Student: How does a binder grip a site that mixes acidic side chains, arginines and exposed aromatic rings? The target is 2-amino-4-hydroxy-6-hydroxymethyldihydropteridine diphosphokinase from Deinococcus.

Target sequence: MSLALIALGGNLGDVVSSFQFALDWLDELGTIQGKSSLYRTIPVGVVDAQEDYLNAVVSLETTLVPEELLEELLNIEHARGRERFIKNGARTLDLDLLAYDDLVLNTERLTLPHPRMWERAFVLKPLGDILPDWVHPLKGQKVWEAVSGLDLEGVELEAEVW

Starting minibinder: SEEERDEEFERRYEETKARKRALREEAERLEAAGRSGGVSDEEKRRIDERMEAAYDRMRALVREQKRLVAEHAAQ

Folding the sequences together gives this model.
């Protein structure tokens, strides 16, 4: 059994319903050990009239190896994000594999930990809800320490329970 | 024997992976067909139903894999 950290994001449609769809599928891949609060964020560099982004992080205990888990995350995205292709093509669900235990992996298909997770307030703030003491295997820093040093402007609590 | 049970588990587990891959490829082909020009709304709906069925079958295989792992661990 291994612990995977997964980020959820979306900015169009019924985003909470999309996140719930993802959690239902993930619960068949293992056991969800932690689920963060839901955060609303302002997308940097987006200029069209879009809904605010919603973000969350979950931890999943699983027997799937990292590449198998990545394939399932892609399946979930495709099943939800392309289910109604007659709608406008927007990002209804993004799933990112952030980390897998303390594994450091760098292949063509997968880089772990996620190369930009430590720079993203919309990742670290929710991750801190569930795993404040998790240590980045390359940086040697705990999540709560990284959150302390981040500018959290534009990352707002949307709901504690969802 | 234990060795025979391990080999059967591996065979069945690899079979479910291959089936999921085939279903994903089918869903991708259906998506491409639904996005092509000249496809009616009715045909897009039928394509969407077929894609949904493919993803439902993939989820069923995920459940089968979970059962295979649990059965093997109990031996």
């Amino acid at each position: 059994m291994s612990l995977a950290l997964i980020a959820l994001g979306g900015n169009l449609g019924d985003v909470v319903s999309s996140f719930q769809f993802a959690l239902d599928w993930l619960d068949e891949l293992g056991t969800i050990q932690g689920k963060s609060s839901l955060y609303r964020t302002i997308p940097v560099g987006v200029v069209d009239a879009q809904e605010d982004y919603l973000n969350a992080v979950v931890s999943l205990e699983t027997t799937l190896v990292p590449e198998e888990l990545l394939e399932e995350l892609l399946n979930i995205e495709h099943a939800r994000g392309r289910e109604r292709f007659i709608k406008n093509g927007a990002r209804t669900l993004d799933l990112d594999l952030l980390a897998y235990d303390d594994l450091v992996l760098n292949t063509e298909r997968l880089t772990l930990p996620h190369p930009r997770m430590w720079e993203r307030a919309f990742v670290l703030k929710p991750l801190g809800d569930i795993l404040p003491d998790w240590v980045h295997p390359l940086k040697g820093q705990k999540v709560w320490e990284a959150v302390s040093g981040l500018d959290l402007e534009g990352v707002e609590l949307e709901a504690e329970v969802w | 024997s234990e060795e025979e049970r391990d080999e059967e588990f591996e065979r069945r587990y690899e079979e479910t992976k291959a089936r999921k891959r085939a279903l994903r490829e089918e869903a991708e082909r259906l998506e491409a067909a639904g996005r092509s020009g000249g496809v009616s709304d009715e045909e897009k709906r039928r394509i969407d139903e077929r894609m949904e069925a493919a993803y439902d079958r993939m989820r069923a295989l995920v459940r089968e894999q979970k059962r295979l792992v649990a059965e093997h661990a109990a031996q």

Tutor: It must pair charges while covering nonpolar surface. All structures and binding effects here are computational inferences, not observations. Each design makes two swaps in the template, the best binder so far.

Student: Binder Lys20 forms a salt bridge with target Glu72, and Gly34 grazes target Phe85. Do lysine 20 to histidine and glycine 34 to phenylalanine hurt or help?

Tutor: They hurt predicted binding badly, and no reliable complex emerges. Histidine, shorter and mostly neutral, may forfeit the bridge.

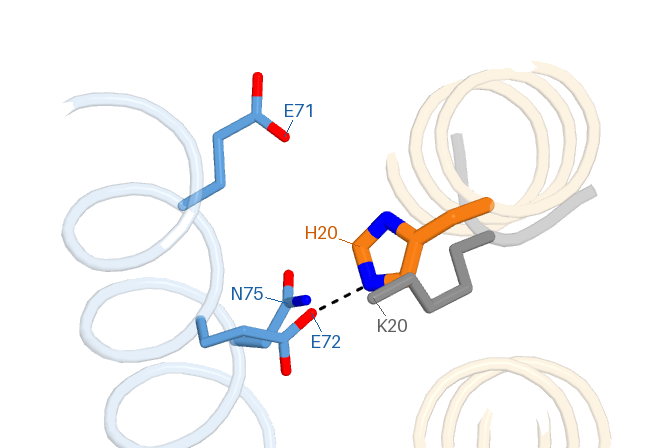
Lysine 20 to histidine near target Glu71, Glu72 and Asn75, with the old side chain gray, the new orange and target residues blue. Here and below, any dashes link polar atoms that lie close in one sampled model; some don't hold up in repeat predictions, and the text doesn't count them.

Student: With lysine 20 to arginine and glycine 34 to glutamate instead, is binding tighter or looser?

Tutor: Far looser, by prediction, again without a trustworthy pose. Arginine keeps the charge, so its shape or the loss of glycine could be responsible.

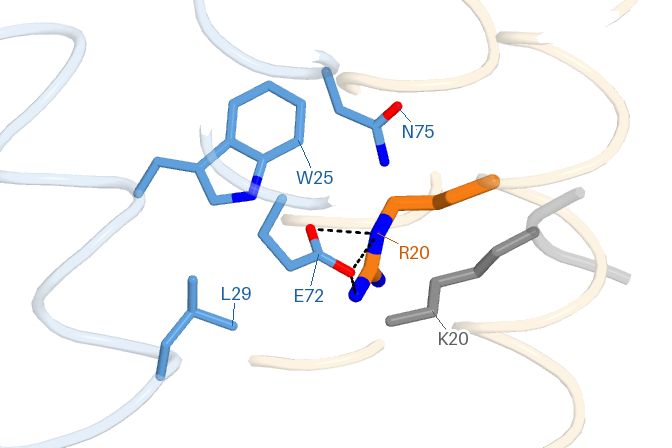
Lysine 20 to arginine near target Glu72 and Asn75.

Student: Binder Glu31 has no steady contact, while Arg59 lies against target Trp25 and pairs with Glu28. Do glutamate 31 to aspartate and arginine 59 to phenylalanine gain affinity?

Tutor: Yes, predicted affinity improves, and this becomes the template. Phe59 rests on target Asp24, Trp25 and Glu28, while binder Val62 reaches Trp25 and Lys66 bridges to Glu28. Asp31 only brushes target Phe85, so ring packing is the likelier cause, though it isn't tested alone.

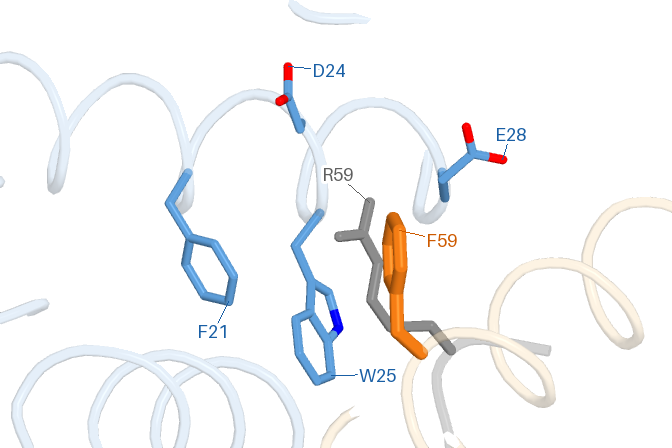
Arginine 59 to phenylalanine near target Asp24, Trp25 and Glu28.

Student: If I introduce aspartate 41 to asparagine, where there's no stable contact, and phenylalanine 59 to valine on that patch, does binding go down?

Tutor: Yes, it drops sharply in the prediction. Asn41 skims target Ile86, and Val59 keeps only Trp25, probably being too small to span the patch.

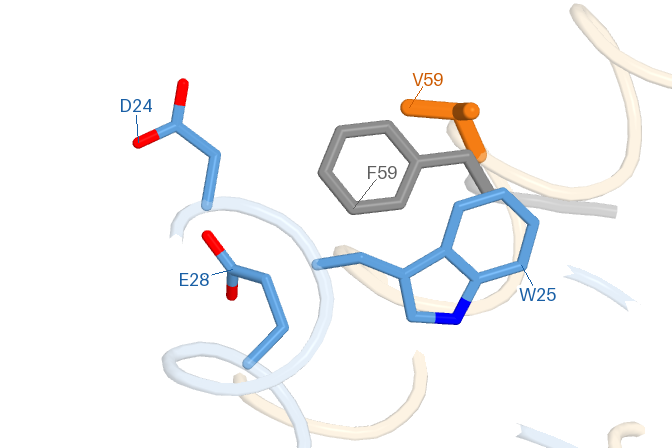
Phenylalanine 59 to valine near target Asp24, Trp25 and Glu28.

Student: Binder Leu30 grazes target Phe85, and Tyr55 sits against target His78 and Ala79. Do leucine 30 to methionine and tyrosine 55 to arginine hurt or help?

Tutor: They're predicted to hurt. Met30 finds no lasting partner. Arg55 touches target Phe21 and Ala79 but approaches Arg80, which may repel it.

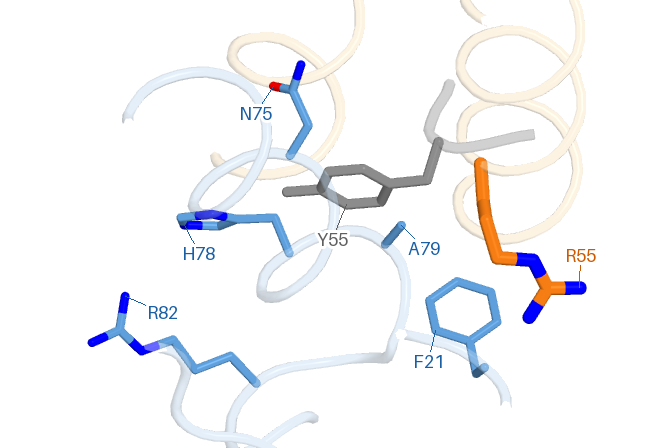
Tyrosine 55 to arginine near target Phe21, His78 and Ala79.

Student: Binder Lys44 leans on target Phe85. Is binding tighter or looser with lysine 44 to glutamate, plus phenylalanine 59 to methionine at target Trp25?

Tutor: Looser, as modelled. Glu44 just brushes target Arg84, and binder Arg35, Ile47 and Asp48 lose Phe85. Met59 keeps target Trp25 and Glu28 but not Asp24. Weaker packing at either end could explain it.

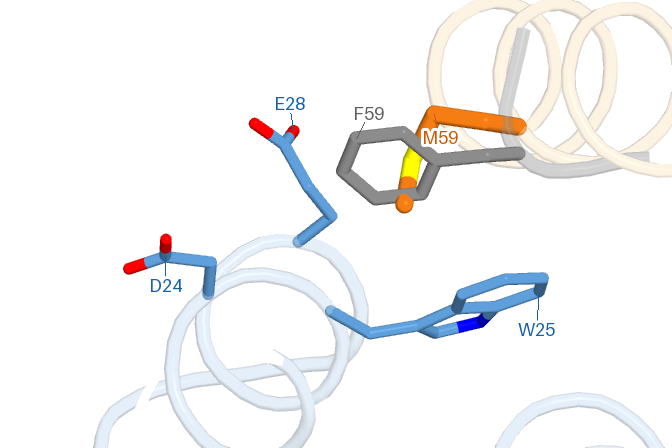
Phenylalanine 59 to methionine near target Asp24, Trp25 and Glu28.

Student: Do glycine 34 to tryptophan, at the edge of target Phe85, and tyrosine 55 to methionine, against target His78 and Ala79, gain affinity?

Tutor: No, they reduce predicted affinity. Met55 keeps both partners and Trp34 hardly meets Phe85, but binder Arg35 and Lys44 lose that ring. The bulky tryptophan may displace them.

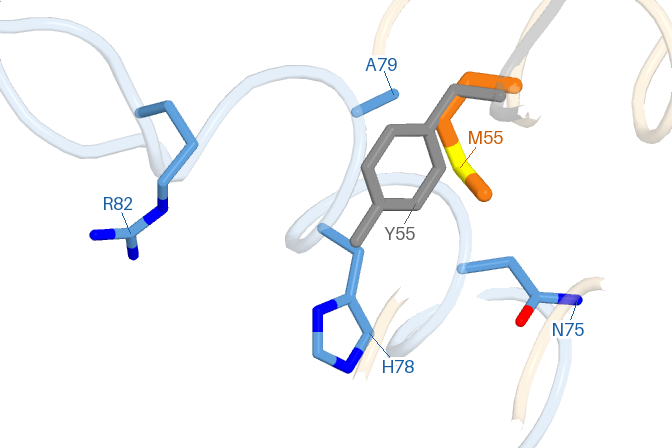
Tyrosine 55 to methionine near target Asn75, His78 and Ala79.

Student: Binder Arg24 hydrogen-bonds to target Asn75 and His78, and Lys66 pairs with target Glu28. With arginine 24 to threonine and lysine 66 to isoleucine, does binding go down?

Tutor: Yes, predicted binding falls steeply, leaving no credible pose. Neither replacement has the reach or charge that those contacts probably need.

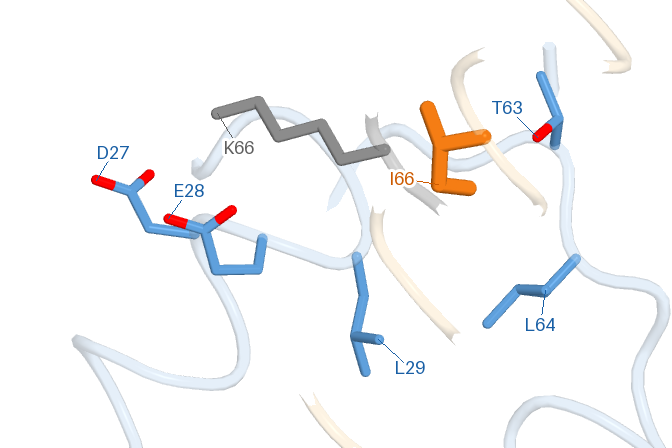
Lysine 66 to isoleucine near target Asp27 and Glu28.

Student: Binder Lys44 touches target Phe85, and Met58 touches target Trp25. Do lysine 44 to histidine and methionine 58 to valine hurt or help?

Tutor: They help predicted binding, and both enter the template. Each keeps its aromatic partner, and binder Arg35, Asp48 and Met51 gain contacts with target Arg84, although Lys17 loses its bridge to target Glu68. The compact replacements may seat the Arg84 loop better, but their shares can't be separated.

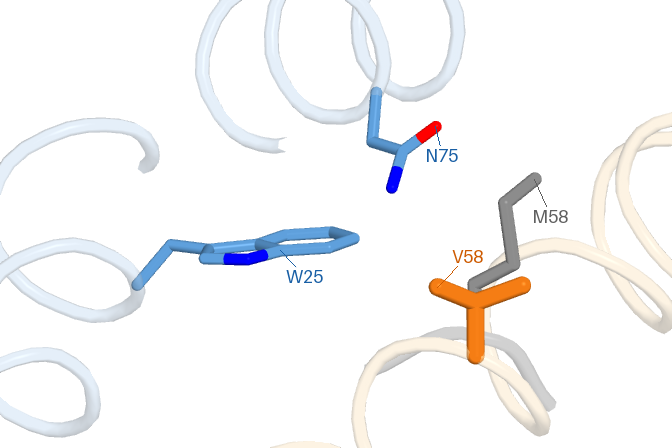
Methionine 58 to valine near target Trp25 and Asn75.

Student: Binder Ile47 rests on target Phe85, and Met51 on target Arg84. Is binding tighter or looser with isoleucine 47 to methionine and methionine 51 to arginine?

Tutor: It's predicted to be looser. Met47 loses its hold. Arg51 hydrogen-bonds to the backbone of target His78 but presses against Arg82, where like charges probably cost something.

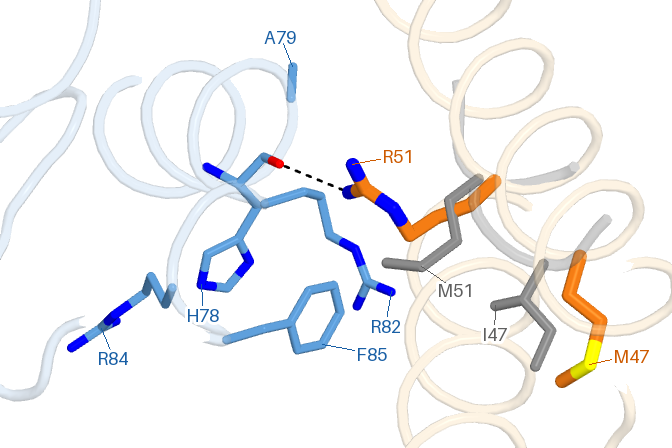
Methionine 51 to arginine and isoleucine 47 to methionine near target Arg82, Arg84 and Phe85.

Student: Binder Arg35 holds target Phe85 and the backbone of Arg84, while Tyr55 covers target Asn75, His78 and Ala79. Do arginine 35 to glutamine and tyrosine 55 to methionine gain affinity?

Tutor: No, predicted affinity is about unchanged, so the template stays. Gln35 lets go, Met55 covers the same residues, and binder Tyr13 and Lys17 engage target Glu68, perhaps compensating. Methionine seems tolerable here, pointing toward Trp34 in the earlier loss.

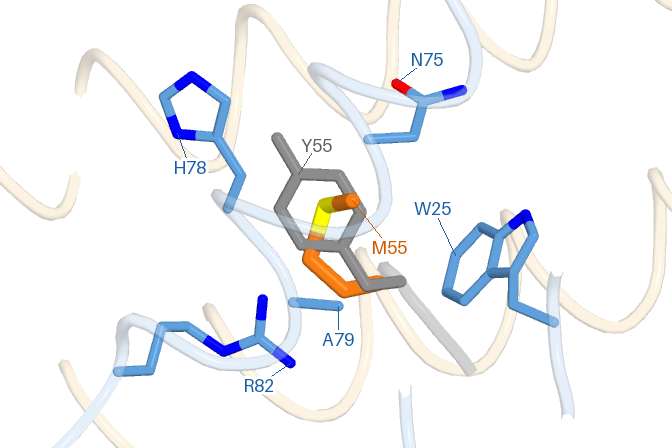
Tyrosine 55 to methionine near target Asn75, His78 and Ala79.

Student: If I introduce lysine 20 to glutamate, opposite target Glu72, and phenylalanine 59 to tryptophan, on target Trp25 and Glu28, does binding go down?

Tutor: Yes, predicted binding plunges, with no dependable pose. Glu20 would face its own charge, and the larger ring may not fit.

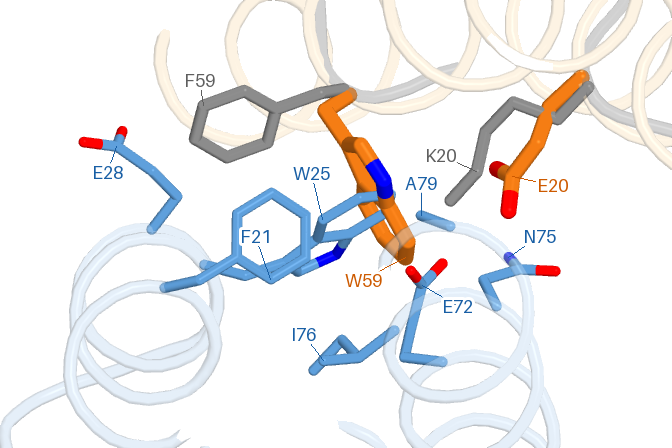
Phenylalanine 59 to tryptophan and lysine 20 to glutamate, laid onto the template's pose near target Trp25, Glu28 and Glu72.

Student: Binder Phe59 and Arg63 both lie against target Glu28. Do phenylalanine 59 to tyrosine and arginine 63 to methionine hurt or help?

Tutor: They hurt, by prediction. Tyr59 keeps the packing and hydrogen-bonds to Glu28, but Met63 scarcely reaches it, and distant contacts with target Arg84 disappear. Losing a positive charge beside Glu28 may outweigh the new bond.

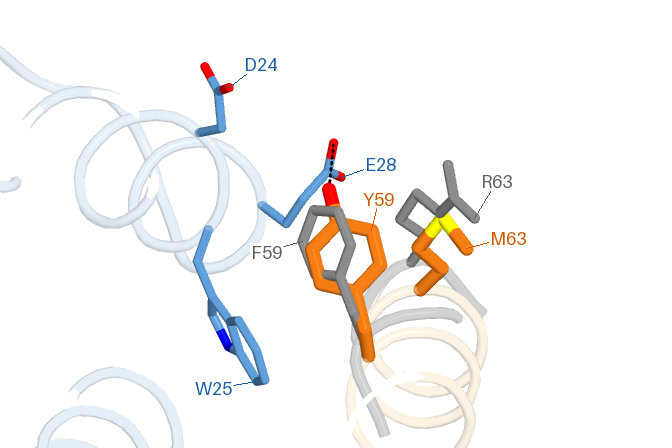
Phenylalanine 59 to tyrosine and arginine 63 to methionine near target Trp25 and Glu28.

Student: Is binding tighter or looser with methionine 51 to aspartate, against target Arg84, and arginine 63 to histidine, against target Glu28?

Tutor: Much looser, as computed. His63 hydrogen-bonds to Glu28, but Asp51 finds no steady partner, and the bridges to target Arg82 and Arg84 vanish. Position 51 seems to need nonpolar packing more than charge.

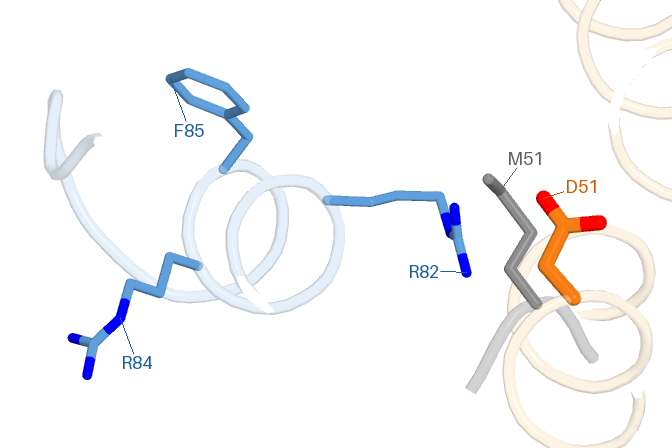
Methionine 51 to aspartate near target Arg82, Arg84 and Phe85.

Student: Binder Asp48 pairs with target Arg84 and touches Phe85. Do aspartate 48 to alanine and phenylalanine 59 to glutamine, on target Trp25 and Glu28, gain affinity?

Tutor: No, they greatly reduce predicted affinity. Ala48 loses both contacts, and Gln59 keeps only Trp25. Removing a salt bridge and a ring probably loosens both ends.

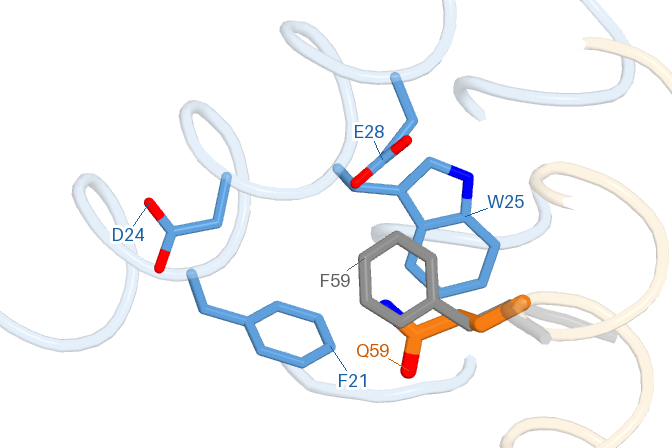
Phenylalanine 59 to glutamine near target Trp25 and Glu28.

Student: Binder Arg24 now pairs with target Glu71 and leans on Asn75. With arginine 24 to glutamine, plus phenylalanine 59 to proline at target Trp25, does binding go down?

Tutor: Yes, it drops heavily in the prediction, and no convincing pose forms. Glutamine lacks the charge, and proline probably disrupts the binder's second helix.

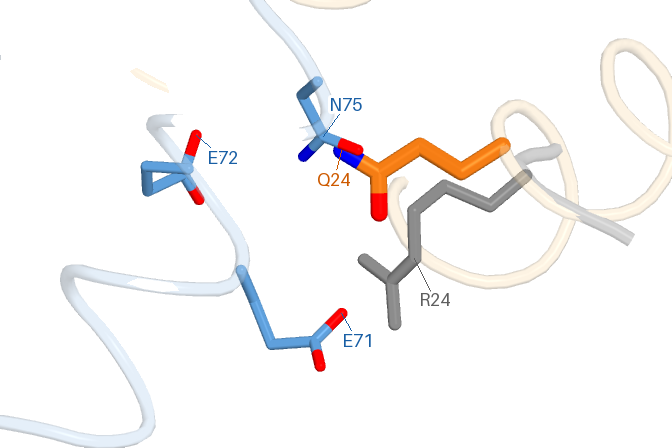
Arginine 24 to glutamine, laid onto the template's pose near target Glu71, Glu72 and Asn75.

Student: Do lysine 20 to arginine, paired with target Glu72, and histidine 44 to tyrosine, on target Phe85, hurt or help?

Tutor: They're predicted to hurt badly. Arg20 keeps the bridge, but Tyr44 only grazes Phe85, binder Ile47 loses that ring, and Glu52 loses target Arg82. Tyrosine may crowd the loop, though Arg20 also appears in an earlier large loss.

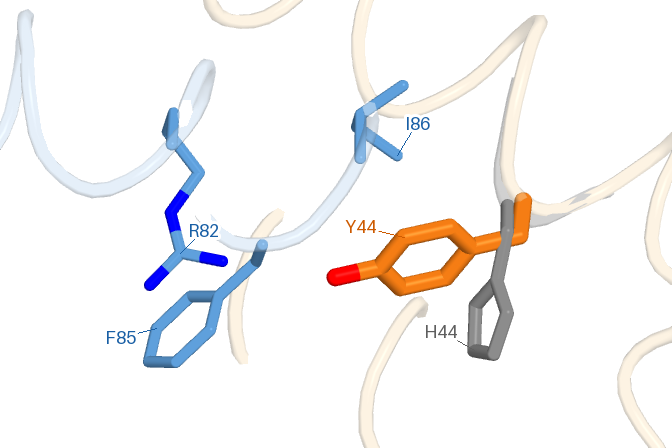
Histidine 44 to tyrosine near target Arg82, Phe85 and Ile86.

Student: Which design is best overall?

Tutor: The template carrying Asp31, His44, Val58 and Phe59. It has a confidently modelled interface and is predicted to bind far better than the start.

Its sequence: SEEERDEEFERRYEETKARKRALREEAERLDAAGRSGGVSDEEHRRIDERMEAAYDRVFALVREQKRLVAEHAAQ

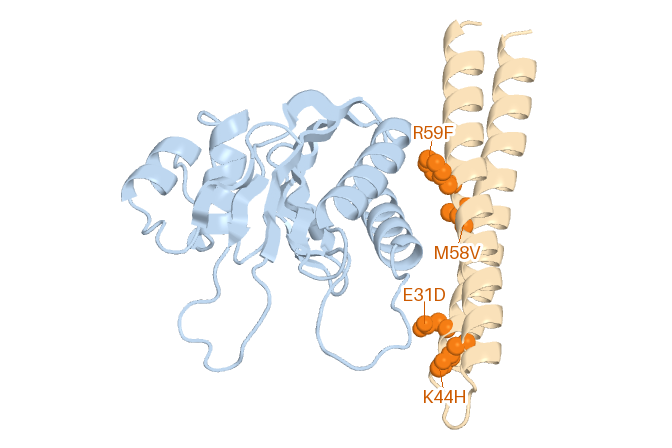
The final complex, with the target pale blue, the binder pale orange and side chains changed from the start as orange spheres.

Student: So what does this target want?

Tutor: The predictions favor nonpolar packing flanked by matched charges. Target Trp25 takes binder Phe59, supported by Val58 and Val62. Target His78 and Ala79 accept tyrosine or methionine at binder position 55. The target's Arg82, Arg84 and Phe85 loop suits binder His44, nonpolar Ile47 and Met51, and acidic Asp48 and Glu52. Target Glu72, Glu71 and Glu28 favor long positive side chains: binder Lys20, Arg24, Arg63 and Lys66.

They disfavor replacing binder Lys20, Gly34 or Phe59, putting either charge at 51, or placing arginine at 55. Because the swaps come in pairs, each single-position preference remains an inference.